Scientist: The target is the epsilon subunit of F0F1 ATP synthase from Micrococcales: MAAVLNVEVVSRESVVWQGEAKYVRARTAAGDIGVMAGHQPTLALLSEDGELVIDPVDGERKTARLHEGFLTVSNNRVVIAAKSADI

The starting nanobody, numbered sequentially along the chain: QVQLVESGGGVVQPGRSLRLSCAASGSTSNIYFMGWYRQAPGKQRELVASILISTGLTNYADSVKGRFTISRDNSKNTMYLQMNSLKPEDTAVYYCYAYTYYRRSPIRVDIDSYWGQGTQVTVSS

Co-folded model of the target and the binder:
């Protein structure tokens, strides 16, 4: 079992970031969600405007603003797809 | 490339039930998840329920948990919202939505969103 998240951030027509992370936090329609390895399967709609925080396994914390989209978690894979993402 | 058509709205008394349907057509194989929003006059749209197509994982707004159930008939590309124990505050236009996700290559993906025209639900005596 991997002890990390496999994260993919997609905006419009391309993957804008992909990598392994220790932690992801995003603003959903129901509030903030924080994700670490072992997180249960989850589907959340992203808020119209909100912050995404990623702590990569290697490297500095990344932050971005997301505009509409969704977040899914399954088997330590996190897919974040948004209409607009500035990373 | 995806068309969504809602049906099943109407006028009902409090405590009664309605079942909304959302039929999807077109390029439906790329639909990643679907769901329902609602909007009452003068209010912001509100998430009601959503369902992830590949796993059936669902999510509900707190205001509808235990009363509403989202489901899907894979054979007909139709999503349903069963609305039980309806309250006046559930009065709104209900919109079906869908997000499509298609990976064309390791670095190229297509994401689109689609909305139906809405169906009116009115709960009053």
């Amino acid at each position: 079992m991997a002890a990390v998240l496999n994260v993919e951030v997609v905006s419009r027509e391309s993957v804008v970031w992909q990598g392994e992370a220790k932690y992801v936090r995003a603003r959903t329609a129901a509030g903030d969600i924080g994700v670490m390895a072992g997180h249960q399967p989850t589907l959340a709609l992203l808020s119209e405007d909100g912050e995404l925080v990623i702590d990569p396994v290697d490297g500095e914390r990344k932050t971005a603003r997301l505009h509409e989209g969704f977040l899914t978690v399954s088997n330590n894979r996190v897919v974040i797809a948004a209409k607009s993402a500035d990373i | 490339q995806v068309q969504l058509v809602e049906s099943g709205g109407g006028v009902v008394q409090p405590g009664r039930s309605l079942r909304l349907s959302c039929a999807a057509s077109g390029s439906t194989s790329n639909i990643y998840f679907m769901g329902w929003y609602r909007q009452a006059p003068g209010k912001q749209r509100e998430l009601v329920a959503s369902i992830l197509i590949s796993t059936g994982l669902t999510n509900y707004a707190d205001s509808v948990k235990g009363r509403f159930t989202i489901s899907r008939d894979n054979s007909k590309n139709t999503m349903y919202l069963q609305m039980n124990s309806l309250k006046p505050e559930d009065t709104a236009v209900y919109y079906c939505y869908a997000y499509t996700y298609y990976r064309r290559s390791p670095i190229r993906v297509d994401i689109d969103s689609y909305w139906g025209q809405g169906t009116q639900v009115t709960v009053s005596s």

Colleague: All the structures and binding effects we discuss are computed, not measured.

Scientist: The first candidate is L57F, in the binder's CDR2. The starting design has no reliable pose, so Leu57 has no known partners. Is this an improvement or a regression?

Colleague: Neither; it is predicted to perform on par. The larger, aromatic side chain leaves the pose just as uncertain, and we keep leucine.

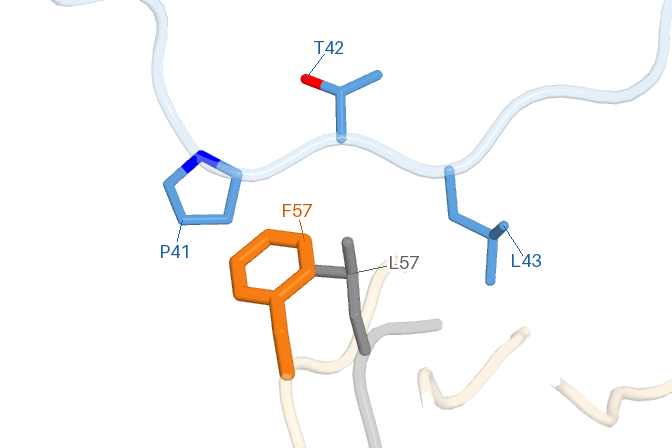
L57F near target Pro41, Thr42 and Leu43, with the old side chain in gray, the new one in orange and target residues in blue. Throughout, dashed lines are the polar contacts of just the one model drawn; the description keeps to bonds found in a majority of the models.

Scientist: How would Y97L change the interaction? Tyr97 is at the base of CDR3, also without assignable contacts.

Colleague: It likely wouldn't change predicted binding. Swapping the ring for a branched aliphatic group still gives no dependable placement, so tyrosine stays.

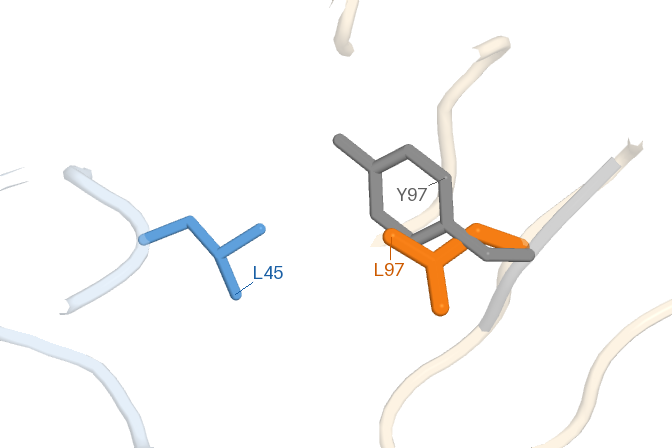
Y97L near target Leu45, with the old binder laid onto the new pose.

Scientist: Val109, further along CDR3, has no defined partners either. Would V109D make a stronger or weaker binder?

Colleague: Weaker, by prediction. The pose remains unresolved, so contacts can't tell us why. One possibility is that this position needs to be buried, which is costly for a charged group.

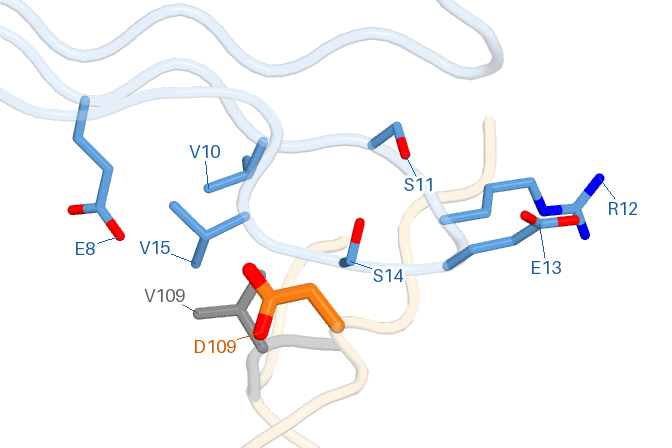
V109D beside target Glu8 and the stretch from Val10 to Val15.

Scientist: Would Y99F be a gain or a loss? Tyr99 is another CDR3 residue whose contacts are uncertain.

Colleague: A predicted gain, and this becomes the parent. A credible pose emerges, with Phe99 resting against the target's Gly69 and Phe70. Only a hydroxyl is removed, so I infer that this patch prefers a wholly nonpolar ring, with no polar group to strip of water.

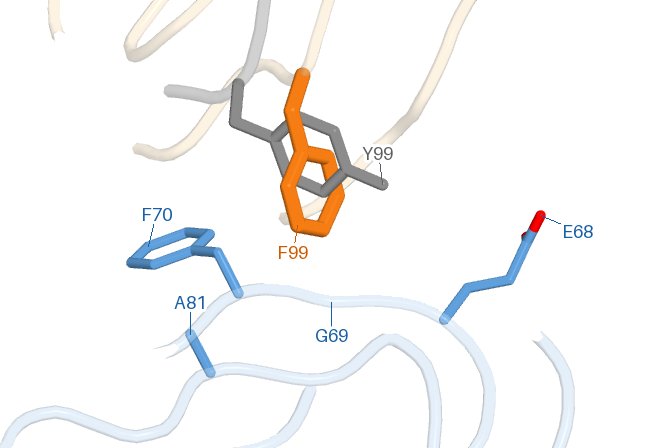
Y99F with target Glu68, Gly69, Phe70 and Ala81.

Scientist: In that parent, Tyr32 of CDR1 leans on the target's Phe70. Should I worry about making the same swap there, Y32F?

Colleague: Yes, binding is predicted to worsen, and the pose becomes unreliable. Phenylalanine could supply the same ring packing, so that contact doesn't explain the loss. The hydroxyl seems useful here, and we keep it.

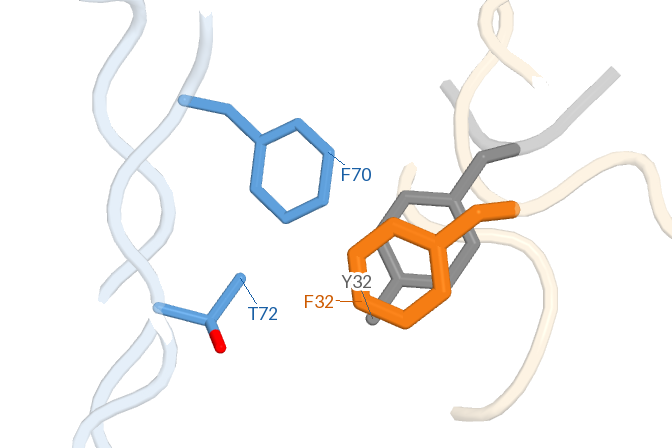
Y32F with target Phe70 and Thr72.

Scientist: Asp112 in CDR3 forms a salt bridge with the target's Arg12. Is D112G an improvement or a regression over the parent?

Colleague: A regression in the predictions, with no clear pose left. Glycine has no side chain to pair with the arginine, and its flexibility may also loosen the loop.

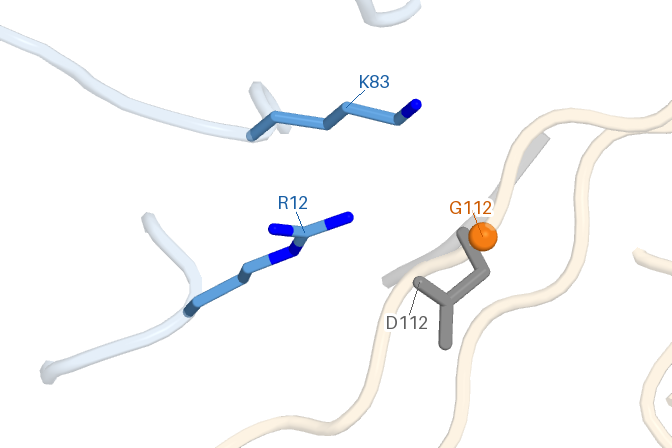
D112G with target Arg12 and Lys83, the variant laid onto the parent's pose.

Scientist: Ile107 in CDR3 only grazes the target's Glu13, Ser14 and Val15. What would I107V do to the interaction?

Colleague: Probably little; computed binding is about the same. Val107 nestles against the target's Val15, and their backbones form a hydrogen bond. That bond needs no particular side chain, which may be why either branched residue serves. The parent keeps isoleucine.

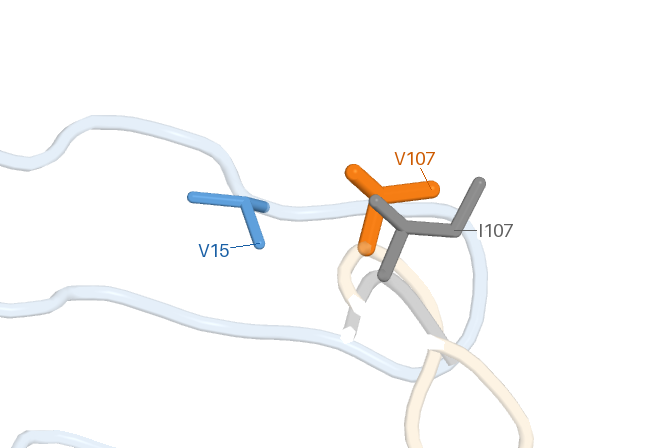
I107V with target Val15.

Scientist: Back to Asp112 and its bridge to the target's Arg12. Would you call D112H stronger or weaker?

Colleague: Weaker, as modelled, and the binder no longer has a dependable placement. Histidine can form hydrogen bonds, but it lacks the negative charge that presumably holds the arginine.

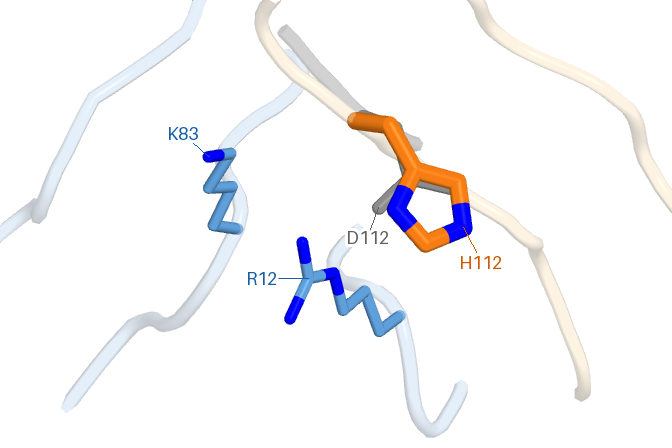
D112H with target Arg12 and Lys83, the variant overlaid on the parent's pose.

Scientist: Ile51 in CDR2 just brushes the target's Leu43. Is I51L a gain or a loss?

Colleague: Neither one is predicted. Leu51 makes the same glancing contact, while the binder's Ile107 settles against the target's Val15. Exchanging two similar hydrophobic residues at the fringe seems to matter little, and the parent stands.

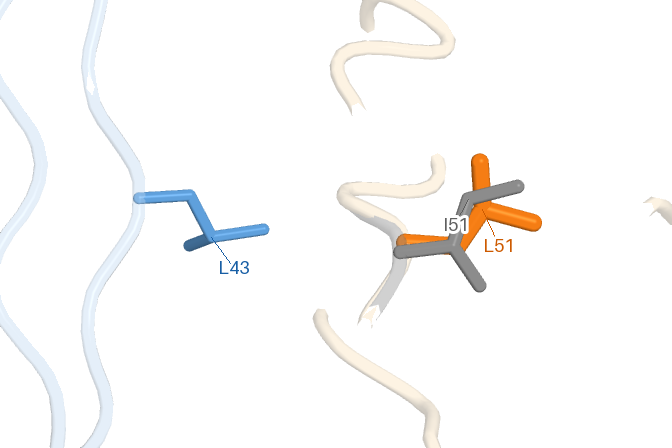
I51L with target Leu43.

Scientist: Arg103 in CDR3 makes a salt bridge with the target's Glu8. Should R103F concern me?

Colleague: Yes, binding is predicted to worsen greatly, and no trustworthy pose survives. A phenyl ring offers a carboxylate neither charge nor hydrogen bond donors. I take this ion pair to be an important anchor for the loop.

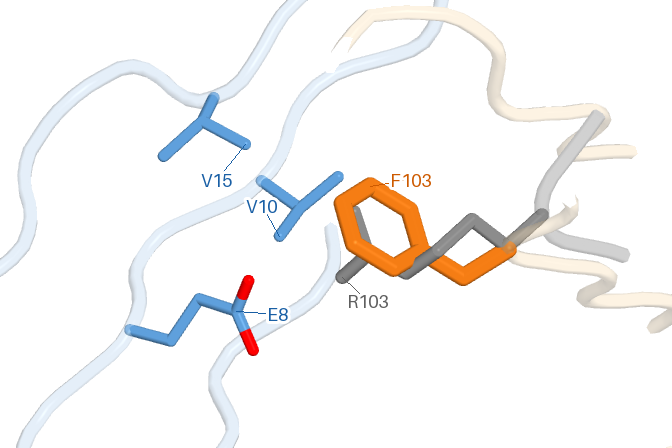
R103F with target Glu8, Val10 and Val15.

Scientist: What about D112Q, again replacing the aspartate paired with the target's Arg12? Improvement or regression?

Colleague: A predicted regression, with the pose in doubt. Glutamine is polar but neutral. Since glycine, histidine and glutamine all fall short, the simplest inference is that this parent relies on the negative charge.

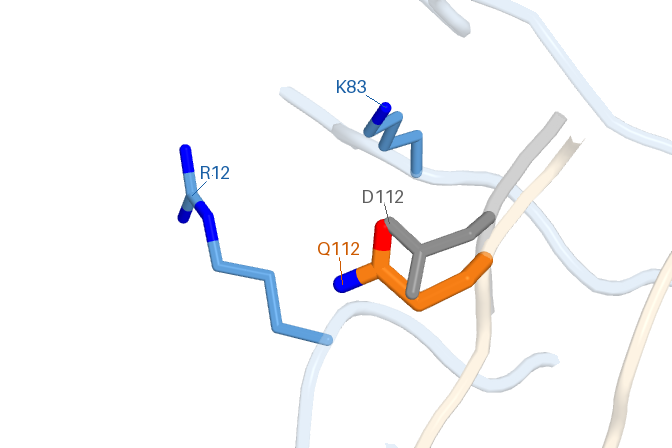
D112Q with target Arg12 and Lys83.

Scientist: Next door in CDR3, Ser113 hydrogen-bonds to the target's Lys83. How would S113D change the interaction?

Colleague: It is expected to weaken it in this parent, and the pose becomes uncertain. The contacts don't explain that, since aspartate could in principle pair with lysine. Serine stays.

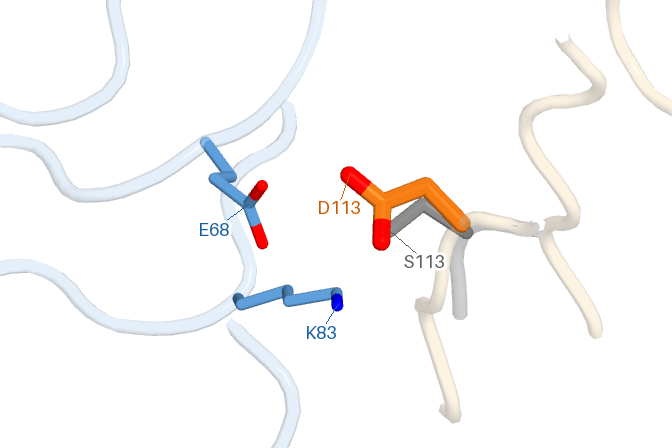
S113D with target Glu68 and Lys83, the variant laid onto the parent's pose.

Scientist: And the opposite charge, S113K, in place of that same serine bonded to the target's Lys83? Stronger or weaker?

Colleague: Weaker in the predictions, again without a settled pose. A positive side chain beside Lys83 could be repelled, though charge alone can't account for both mutations losing ground in this parent.

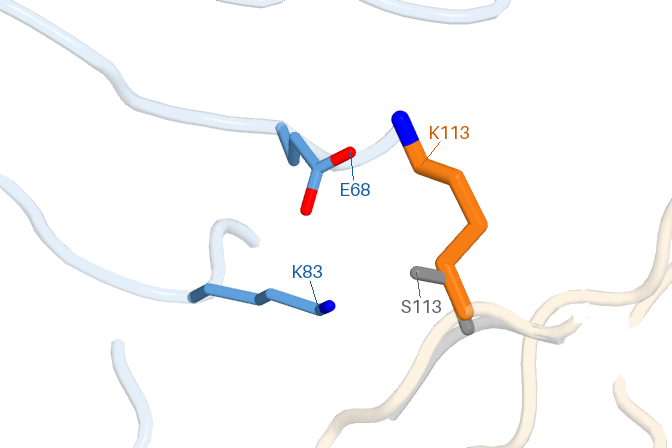
S113K with target Glu68 and Lys83, the variant overlaid on the parent's pose.

Scientist: Phe33 in CDR1 lies against the target's Leu43, Leu45 and Phe70. Would F33V be a gain or a loss?

Colleague: A large predicted gain, so the new parent carries F33V and Y99F. Val33 still touches Leu43 and Phe70, though not Leu45. The binder's Ser50 now meets Leu45, its Leu52 reaches Thr72, and its Phe99 adds Ala81. Its Ile111 loses a backbone hydrogen bond to the target's Arg12. My reading is that the bulky ring props the surfaces apart, whereas valine stays hydrophobic and lets its neighbors close in.

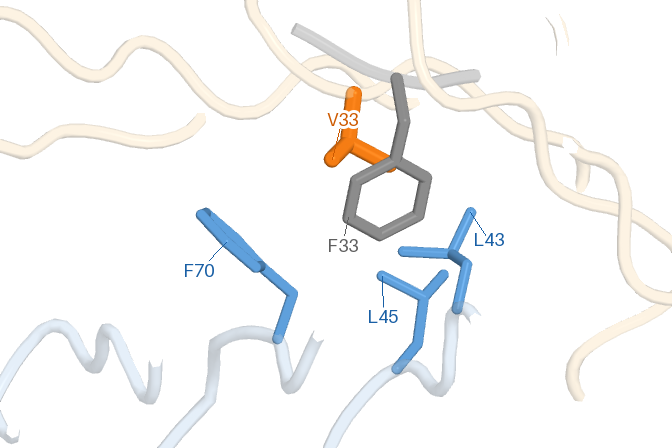
F33V with target Leu43, Leu45 and Phe70.

Scientist: In this parent, Ser113 hydrogen-bonds to both Glu68 and Lys83 of the target. Do I need to worry about S113Q?

Colleague: Yes, predicted binding drops. Gln113 rests against Lys83 but makes neither hydrogen bond. The binder's Phe99 loses Ala81 and Ala82, its Tyr101 loses Phe70, and its Arg103 comes close to the target's Arg77, a like charge. The longer side chain may shift the loop without offering a compensating bond.

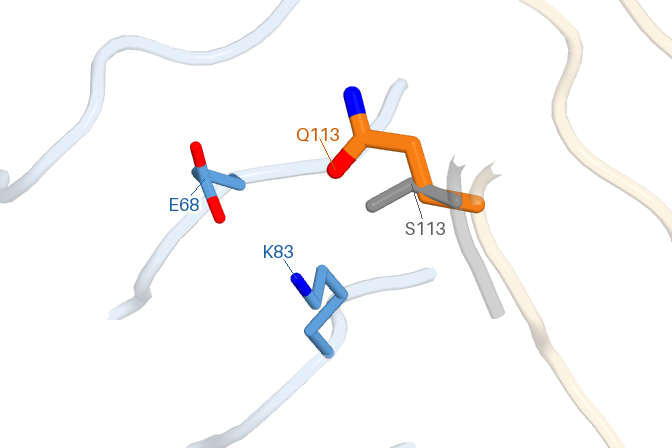
S113Q with target Glu68 and Lys83.

Scientist: Is S113L an improvement or a regression, compared with serine and its bonds to the target's Glu68 and Lys83?

Colleague: A modelled regression. Leu113 hardly reaches Lys83. The binder's Asn59 and Ile111 gain hydrogen bonds to the target's backbone at Leu43 and Arg12, respectively. However, its Ser50 loses Leu45, its Phe99 loses Ala81 and Ala82, and its Asp110 approaches the like-charged Glu13. A nonpolar side chain seems poorly suited to this charged spot.

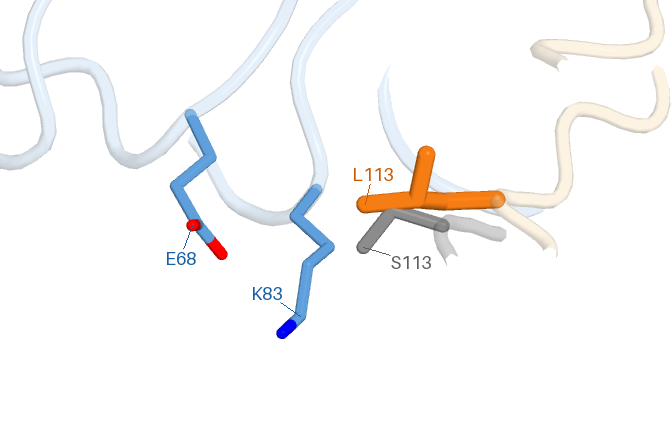
S113L with target Glu68 and Lys83.

Scientist: How would S113P affect things, replacing that serine bonded to the target's Glu68 and Lys83?

Colleague: It is predicted to weaken binding, so the parent is unchanged. Pro113 touches Lys83, but its ring can't form hydrogen bonds. The binder's Phe99 also loses Ala82, and its Ile111 loses Lys83. Proline's restricted backbone may add to the cost.

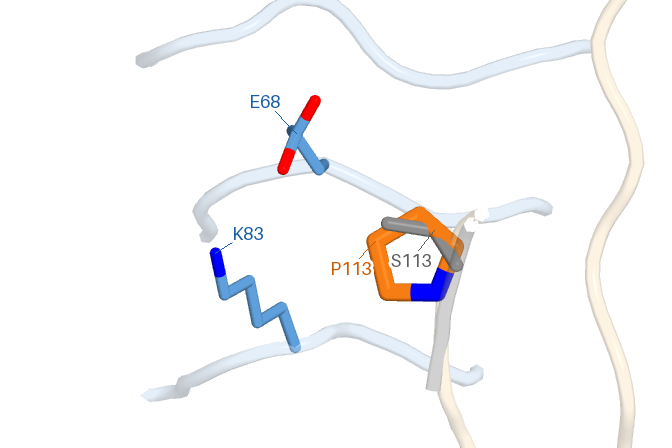
S113P with target Glu68 and Lys83.

Scientist: Suppose S113D is made in the parent carrying F33V, where the serine bonds to the target's Glu68 and Lys83. Stronger or weaker?

Colleague: Much stronger, by prediction, and it becomes the parent. Asp113 lies against Lys83 and forms a salt bridge with it. The binder's Tyr32 moves from Phe70 to Thr72, where it packs and makes a hydrogen bond. Its Leu47 leaves Ala29 and gains Phe70, and its Tyr37 loses Leu45.

The same mutation is unfavorable with Phe33 present, and the two parents differ only there. I infer that Val33 seats the binder so that the ion pair can form, more than repaying the loss of serine's bonds.

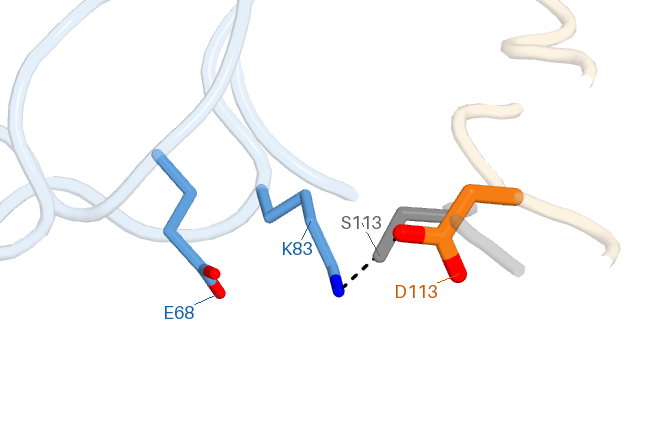
S113D with target Glu68 and Lys83.

Scientist: Which design comes out best overall?

Colleague: The one with F33V, Y99F and S113D. It has a well-defined modelled interface and is predicted to bind far better than the start: QVQLVESGGGVVQPGRSLRLSCAASGSTSNIYVMGWYRQAPGKQRELVASILISTGLTNYADSVKGRFTISRDNSKNTMYLQMNSLKPEDTAVYYCYAFTYYRRSPIRVDIDDYWGQGTQVTVSS

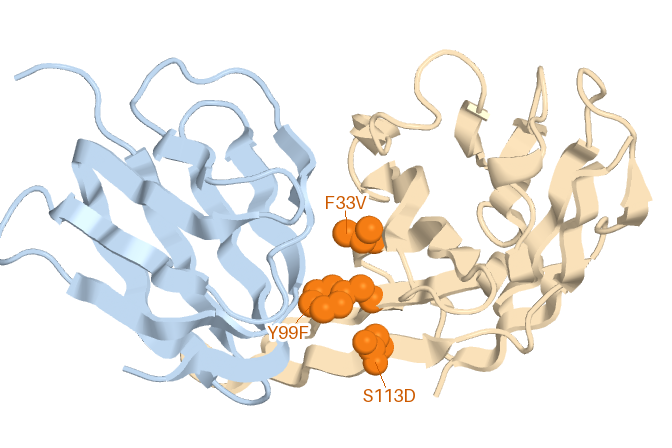
The final complex, with the target in pale blue, the binder in pale orange and side chains that differ from the start as orange spheres.

Scientist: So what does this target want from a binder?

Colleague: The predictions favor a snug hydrophobic center. The binder's Val33, Leu47, Tyr97 and Phe99 gather around the target's Phe70, with a small side chain preferred at 33 and a ring without a hydroxyl at 99. The binder's Leu52 and Tyr32 meet Thr72, the tyrosine adding a hydrogen bond, while its Leu57 and Asn59 cover Leu43.

They also favor CDR3 running alongside the target's backbone, with Ile107, Val109 and Ile111 hydrogen-bonding to Val15, Glu13 and Arg12, respectively. Val109 and Ile111 also cover the target's Val10, which suggests keeping them hydrophobic.

Around that, they favor complementary charges. The binder's Arg103 pairs with Glu8, supported by a hydrogen bond from its Tyr101, and its Asp113 pairs with Lys83, a benefit seen only with Val33. Asp112 is worth keeping because every replacement does worse in the earlier parent, although its bridge to Arg12 is not among the final contacts.

The changes to avoid, on these predictions, are phenylalanine at binder positions 32, 33 or 103, aspartate at 109, and lysine, glutamine, leucine or proline at 113. A mutation that looks poor in one parent can still deserve another try once the packing changes.